# Fitting a minibinder to a Xenorhabdus DUF2829 protein

How does a small helical protein complement a surface where aromatic rings and leucines lie among charged side chains and exposed backbone? This site on the DUF2829 domain-containing protein from Xenorhabdus poses that problem: burying nonpolar surface is favorable, but polar groups that lose their water need new partners.

Target sequence: MSEIKNSNLTEKKNKTPEHECQFNPGDFKDEKIIAPVGSFSWALIQLKLGNNISRKSWTKKEHLKFVPRKTNSEDKYDYLSHIDKRNIYGNWGPWQPNQEDLMACDWELFKPKSEDCMMSFELELGTASFNHGHDWGYIDQEGKWLSGSQSTFGTLTPISNKTVIKQVLAFYWSTYDHFYLIVSSDKEDNSKLLELITKNLYITVDDVTYFIGFAPPLDDRNNRYTISYGTNDVRNFGEVLKHTNEKKTFCLNWRNR

Starting minibinder: SEEELEAVRILFEHALKLAENGEYDLQHYEVHKAKDNFPEAVEAVLATFPEADRKQIEAVLAQ

Predicted structure:
Amino acid sequence: MSEIKNSNLTEKKNKTPEHECQFNPGDFKDEKIIAPVGSFSWALIQLKLGNNISRKSWTKKEHLKFVPRKTNSEDKYDYLSHIDKRNIYGNWGPWQPNQEDLMACDWELFKPKSEDCMMSFELELGTASFNHGHDWGYIDQEGKWLSGSQSTFGTLTPISNKTVIKQVLAFYWSTYDHFYLIVSSDKEDNSKLLELITKNLYITVDDVTYFIGFAPPLDDRNNRYTISYGTNDVRNFGEVLKHTNEKKTFCLNWRNR
Amino acid sequence: SEEELEAVRILFEHALKLAENGEYDLQHYEVHKAKDNFPEAVEAVLATFPEADRKQIEAVLAQ
């Protein structure tokens, strides 16, 4: 998990700052606490409750997150609570509010891009190794057998699905520079599944869209297809999957072009 | 196990299908991964294939 990049923290002594307010999210769920919706006061409450926020005037990529205080005895660091902003390039850094931000009334809950996705899910990225290689991403129990793997790894949490795909069984990058996707459907949807996966695949993660393209799907007779992608932007996408133990939101779109 | 044998058979059938279509995936990572993880199952399943098919898969495994 990435921590704050602010070098000024090197002067901190491993003590809780006396001025940092103790925050209990339960204290902010009381109906007696009033902050106008859209105000910075309201937005700050949302951040401390664990919600991400943005301004309506910001680009769709820009948003804020709350980073709780973290103490790491191994590195002898004590990272104070702070707010990070994701900039227009997709990078996180400490947020420095200006007066306009503080006075703004256009604060809102940040909505992930999944609303524009044919399929979206969150992955906690896992990994496994064996004698001749390494896999990064996600494999479930059924995908384990279909990919020749001895283990499952990663965790997939569905967000939205407008397709006939019933289940994603594997979603991983390999040492041999291929991205593997294994998907299933109900029996009656098999032809629709084939039609879908023969279109060009585009994957958006961290606000970057990768053109994965097309590869011939392999039918295993049980309404499941295995697809191995080896061209186009797949290598750059594969590097994203190597961020083991990070949670990332993926947006999949299949297009005729 | 029976699951391992079926999975290896599917992987080999996929590799042969790709070879029929002239696709480079015959030498694909999943065949090598299965040999590393389930060497006994690979040997058992390979023995059930016609000689021509077996030789193709063995050539991939030798790389």

All structures and binding effects here are a prediction model's presumably sensible estimates, and none is measured. Residues numbered up to 63 are the binder's, and those above 100 are the target's. Each mutant is built on and compared with the current lead, initially the starting design.

## 1. Leu11→Tyr

The Leu11→Tyr mutant ranks worse and is dropped. In helix 1, leucine lightly brushes target Leu146, Ser147 and Gly148. With tyrosine, the binder cannot be placed reliably, perhaps because the longer, rigid side chain does not fit against this stretch.

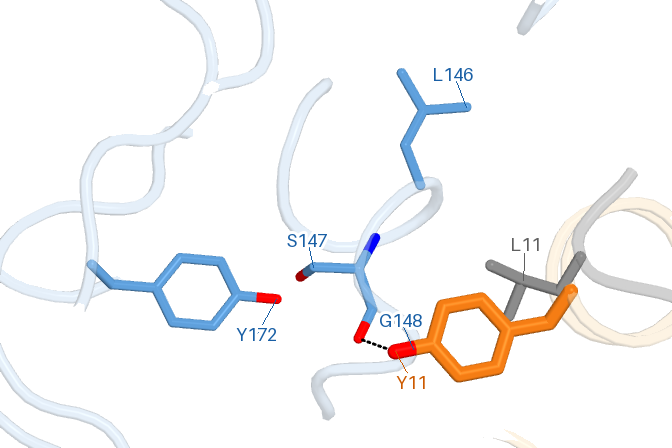
Leu11→Tyr, with the old side chain gray, the new one orange and target Leu146, Ser147, Gly148 and Tyr172 blue. Each close-up shows one of several predicted models, with close polar atoms joined by dashes; the text counts only contacts that most of the models share.

## 2. Ala7→Trp

Ala7→Trp underperforms in silico, so alanine stays. Its methyl group on helix 1 rests against target Trp145, whereas the mutant has no dependable binding geometry. An indole probably needs more room than this spot offers.

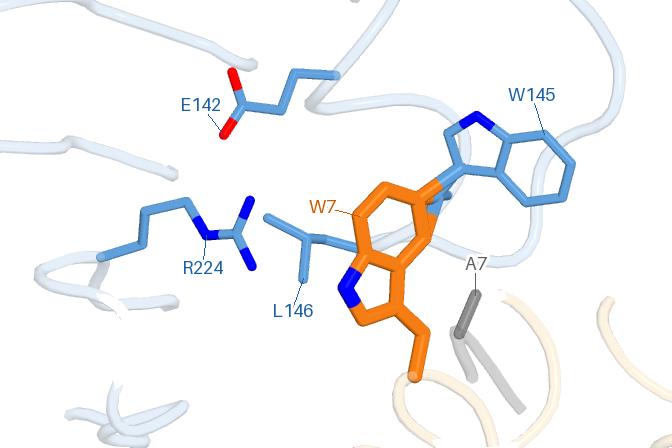
Ala7→Trp beside target Glu142, Trp145, Leu146 and Arg224.

## 3. Phe38→Thr

With Phe38→Thr, predicted affinity decreases, and the current lead stands. This loop phenylalanine lies against target Trp145, Gly148, Ser149 and Gln150. Threonine leaves the docking uncertain; its short, branched side chain may be unable to reach that patch.

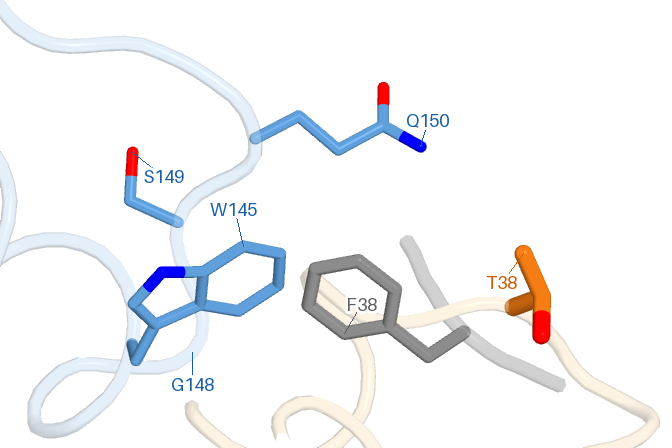
Phe38→Thr, laid onto the earlier design's pose, with target Trp145, Gly148, Ser149 and Gln150.

## 4. Asn21→Arg

Asn21→Arg is predicted to bind more tightly and becomes the current lead. Asparagine, late in helix 1, has no steady partner, while arginine just reaches target Pro216 and Leu218. Elsewhere, target His178 gains packing from binder Tyr29 and a hydrogen bond from Glu30. Arginine's own contact is light, so the benefit may be partly indirect.

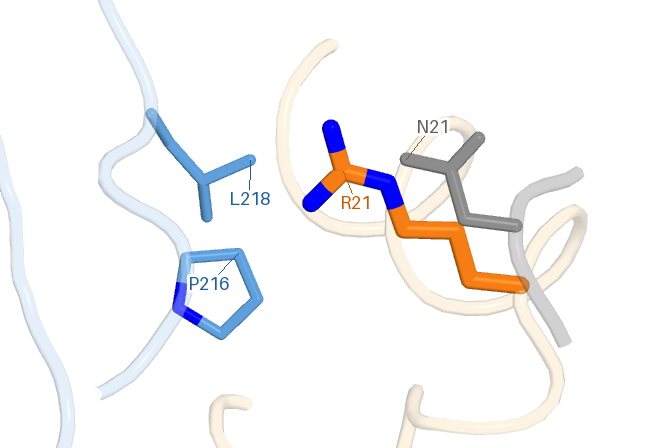
Asn21→Arg near target Pro216 and Leu218.

## 5. Asn37→Asp

Asn37→Asp is far inferior by the score and is discarded. From helix 2, asparagine hydrogen-bonds to the backbone of target Gly148 and meets Gln150 through packing and a bond from its own backbone. Aspartate yields no trustworthy complex. It has nearly the same shape but trades a donor amide for a negative charge, likely a poor match for backbone carbonyls.

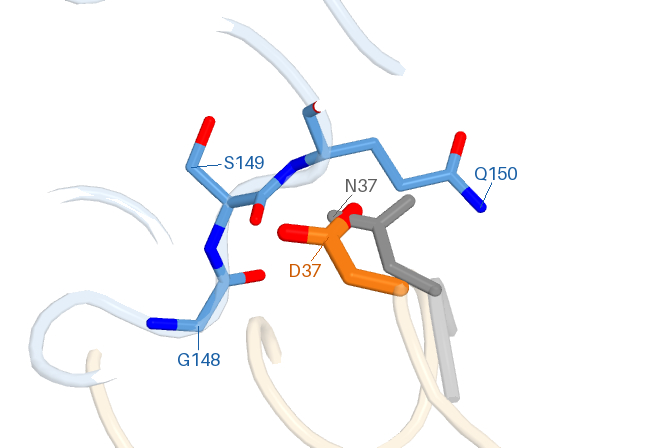
Asn37→Asp, superimposed on the earlier design's pose, with target Gly148, Ser149 and Gln150.

## 6. His14→Trp

Predicted affinity decreases sharply with His14→Trp, so histidine remains. This helix 1 residue leans on target Leu218 and hydrogen-bonds to the Asp219 backbone. Tryptophan keeps Leu218 and adds Ser228 but loses the bond. Helix 2 contacts also change, with binder Leu26 replacing Tyr29 and Glu30 at target His178. The larger ring may both remove a polar anchor and shift the binder.

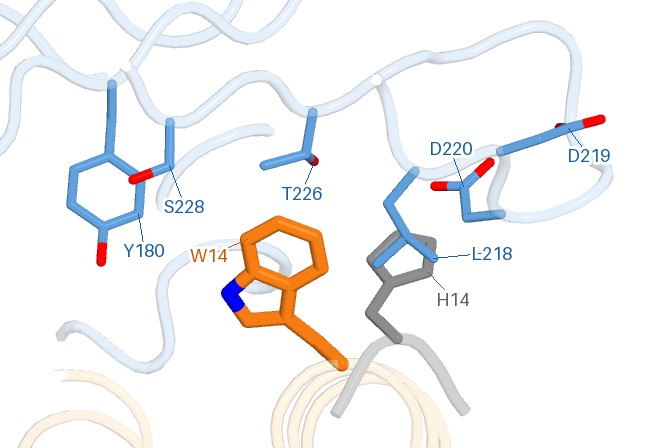
His14→Trp among target residues including Leu218, Asp219 and Ser228.

## 7. Lys33→Ile

Lys33→Ile ranks far worse and is not kept. Lysine extends from helix 2 to form a salt bridge with target Asp135, hydrogen-bond to Tyr172 and the Ser147 backbone, and lie against Phe130 and Gly148. Isoleucine cannot supply those polar interactions, which plausibly explains why no convincing arrangement emerges.

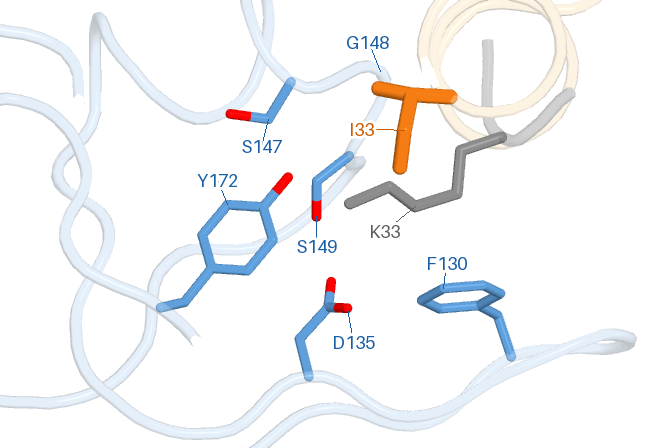
Lys33→Ile, laid onto the earlier design's pose, near target Phe130, Asp135, Ser147 and Tyr172.

## 8. Ala7→Gly

Ala7→Gly outperforms the current lead in silico and is carried forward with Arg21. Alanine here presses against target Trp145 and Leu146, while glycine only grazes Trp145. Binder Asp36 also gains packing with target His132. Glycine usually costs helix stability, but removing the methyl group may let the binder settle more comfortably.

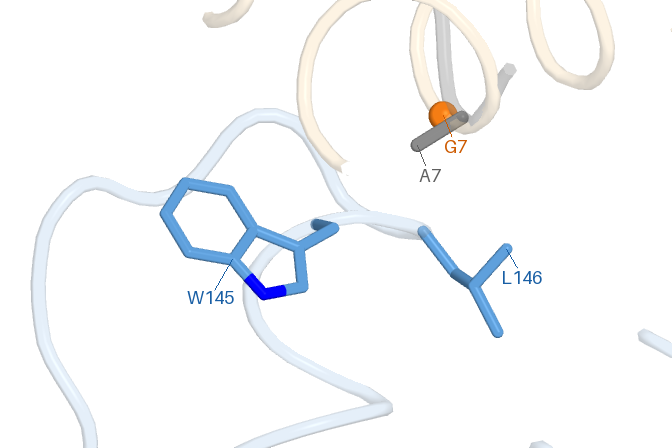
Ala7→Gly facing target Trp145 and Leu146.

## 9. His14→Met

The His14→Met mutant is predicted to bind more weakly and is set aside. Methionine preserves contact with target Leu218 but loses the Asp219 backbone bond. The binder's Glu13 salt bridge and the packing of Leu18 and Asp36 also disappear. As with tryptophan, nonpolar contact alone seems not to replace histidine.

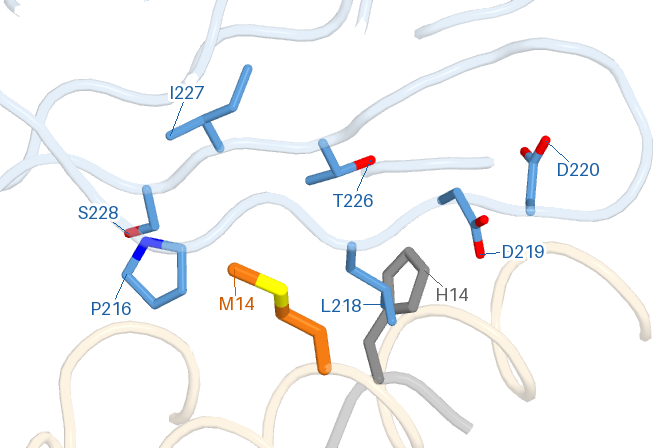
His14→Met near target Leu218, Asp219, Asp220 and Ser228.

## 10. Tyr29→Arg

Tyr29→Arg ranks about the same, leaving the current lead unchanged. Tyrosine on helix 2 hydrogen-bonds to target Asp135 and the His134 backbone while nestling against Asp135, Ser174 and Tyr176. Arginine retains only the Tyr176 contact. Binder Lys33 gains a bond to target Ser149, but Arg21 and Asp36 lose packing, so the contacts do not readily explain the tie.

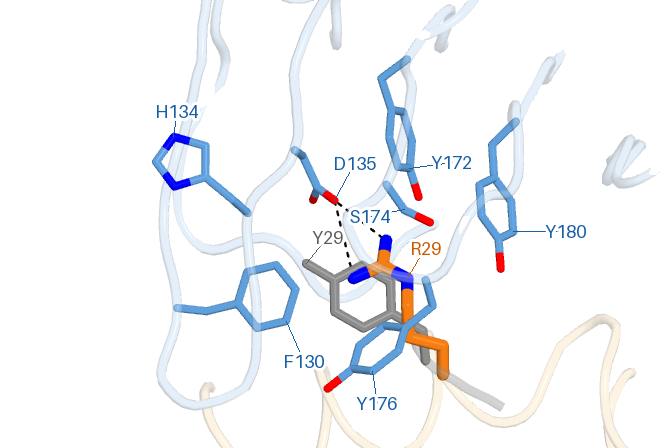
Tyr29→Arg near target His134, Asp135, Ser174 and Tyr176.

## 11. Lys33→Asn

Lys33→Asn underperforms severely in silico, and lysine is retained. The salt bridge to target Asp135 and the surrounding contacts vanish: asparagine finds no lasting partner, and the binder sits differently. Together with the isoleucine result, this suggests that the position needs length and positive charge.

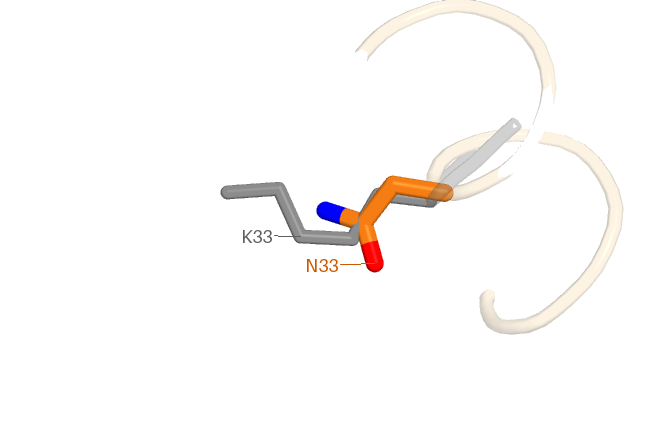
Lys33→Asn, with the old binder laid onto the new pose and no target residue close enough to draw.

## 12. Arg21→Lys

Predicted affinity is essentially unchanged by Arg21→Lys, so arginine stays. Its packing against target Pro216 becomes a glancing touch with lysine, while the binder's Leu26 backbone gains a hydrogen bond to target His178. The guanidinium group itself appears dispensable.

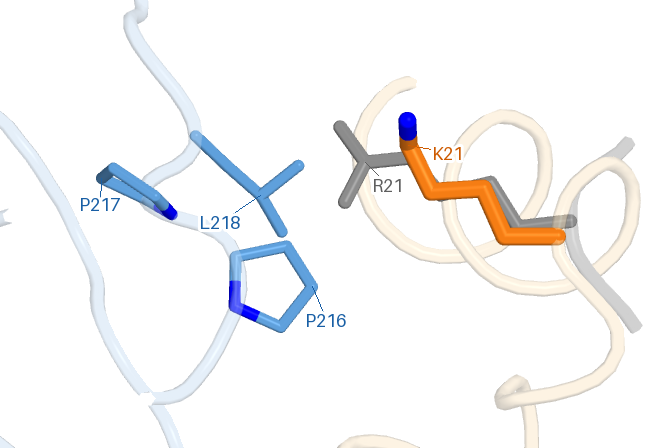
Arg21→Lys beside target Pro216, Pro217 and Leu218.

## 13. Gly7→Trp

By the score, Gly7→Trp is greatly inferior, and glycine remains. Where glycine skims target Trp145, tryptophan again leaves the binder's placement unresolved. The order of glycine, then alanine, then tryptophan points to limited space.

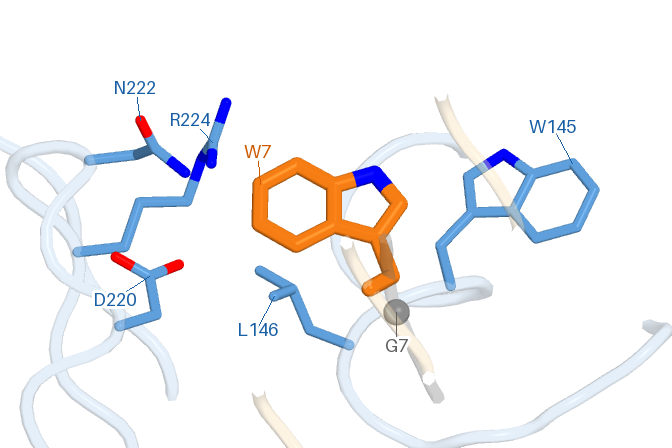
Gly7→Trp with target Trp145, Leu146, Asp220, Asn222 and Arg224.

## 14. Arg21→Ile and Gln27→Tyr

Together, Arg21→Ile and Gln27→Tyr rank roughly level with the current lead, and neither is adopted. Isoleucine covers target Pro216 as arginine does, while position 27 in helix 2 has no consistent target contact before or after. Other helix 2 contacts are both gained and lost. Charge at position 21 may be unnecessary, although the paired swaps could mask each other.

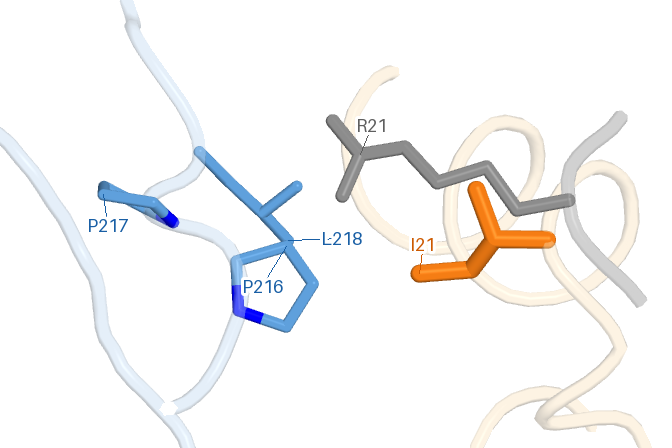
Arg21→Ile beside target Pro216, Pro217 and Leu218.

## 15. Glu30→Trp and Phe38→Gln

The mutant combining Glu30→Trp and Phe38→Gln is superior by the score and becomes the current lead. Glutamate on helix 2 contacts target Ser147 and Tyr180 and hydrogen-bonds to Tyr172. Tryptophan instead spreads across Leu146, Tyr180 and Thr226, a largely nonpolar patch suited to an indole, and binder Tyr29 now bonds to Tyr172.

In the loop, glutamine exchanges phenylalanine's packing for a hydrogen bond to the target Trp145 backbone, which threonine may have been too short to make. Binder Lys33 meanwhile gains target Leu146 but loses its Gly148 contact and Ser147 backbone bond. Neither swap is tested alone, so the credit belongs to the pair.

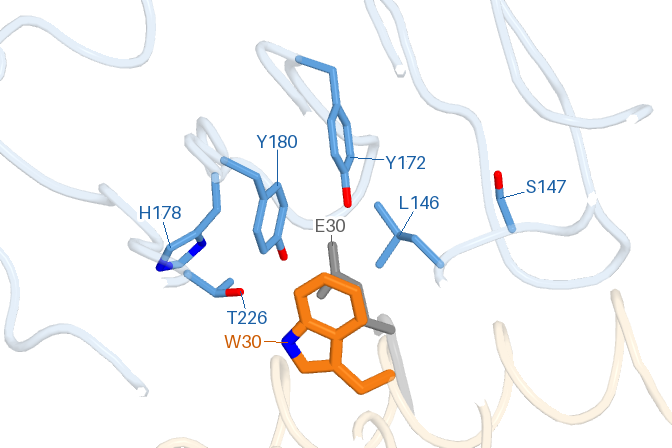
Glu30→Trp among target Leu146, Ser147, Tyr172, His178, Tyr180 and Thr226.

## 16. Glu13→Trp and Leu18→Lys

With Glu13→Trp and Leu18→Lys, the design is predicted to bind much more weakly, and both helix 1 swaps are dropped. Tryptophan gives up glutamate's salt bridge with target Arg221 and rests on Asp219. Lysine replaces leucine's packing against target Leu218 with marginal contact to Leu218 and Ser228. Binder Lys17 also loses Leu218, and Arg21 loses its bond to the Pro216 backbone. Either swap could be loosening the hold on this target loop.

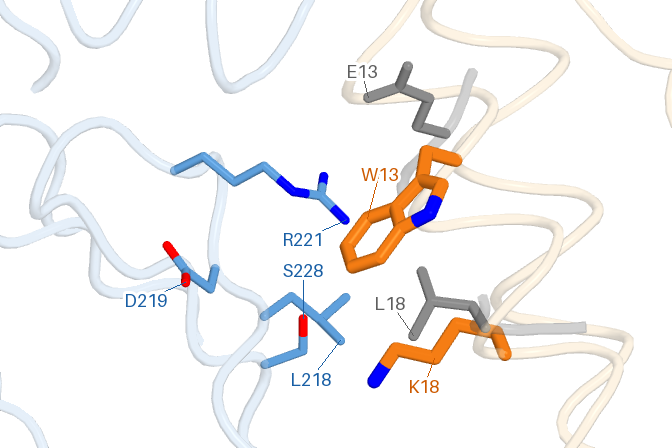
Glu13→Trp and Leu18→Lys with target Leu218, Asp219, Arg221 and Ser228.

## The resulting design

Mutant 15 is the best overall and ranks far better than the start. It carries Ala7→Gly, Asn21→Arg, Glu30→Trp and Phe38→Gln, and its interface is predicted with confidence.

Final sequence: SEEELEGVRILFEHALKLAERGEYDLQHYWVHKAKDNQPEAVEAVLATFPEADRKQIEAVLAQ

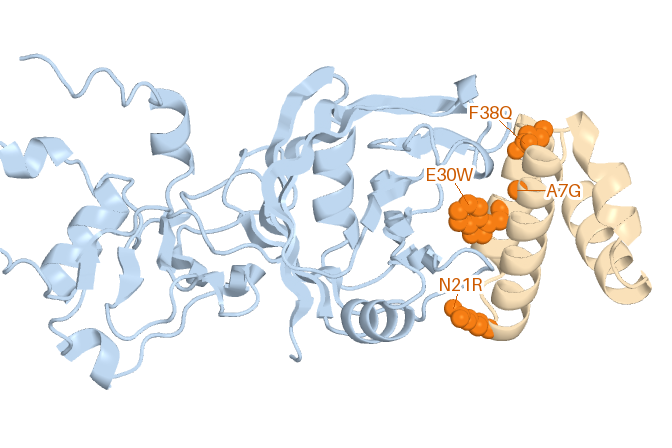
The whole final complex, with the target pale blue, the binder pale orange and side chains that differ from the start as orange spheres.

## What this target wants

On helix 2, the predictions favor a long, positive Lys33 reaching target Asp135 and a neutral amide at position 37, which in the final model bonds to target Ser151 and the Ser147 backbone. They also favor aromatic Trp30 paired with polar Gln38 in the following loop. Tyr29 is well connected but tolerates arginine.

On helix 1, they favor glycine at position 7 opposite target Trp145, and histidine at 14 against Leu218, although its Asp219 bond is not seen in the final model. Acidic Glu13 and nonpolar Leu18 are best kept together, facing target Arg221 and Leu218. Position 21 accepts several side chains that reach Pro216.

The predictions argue against bulky rings at positions 7 and 11, tryptophan or methionine at 14, shorter neutral residues at 33, negative charge at 37 and threonine at 38.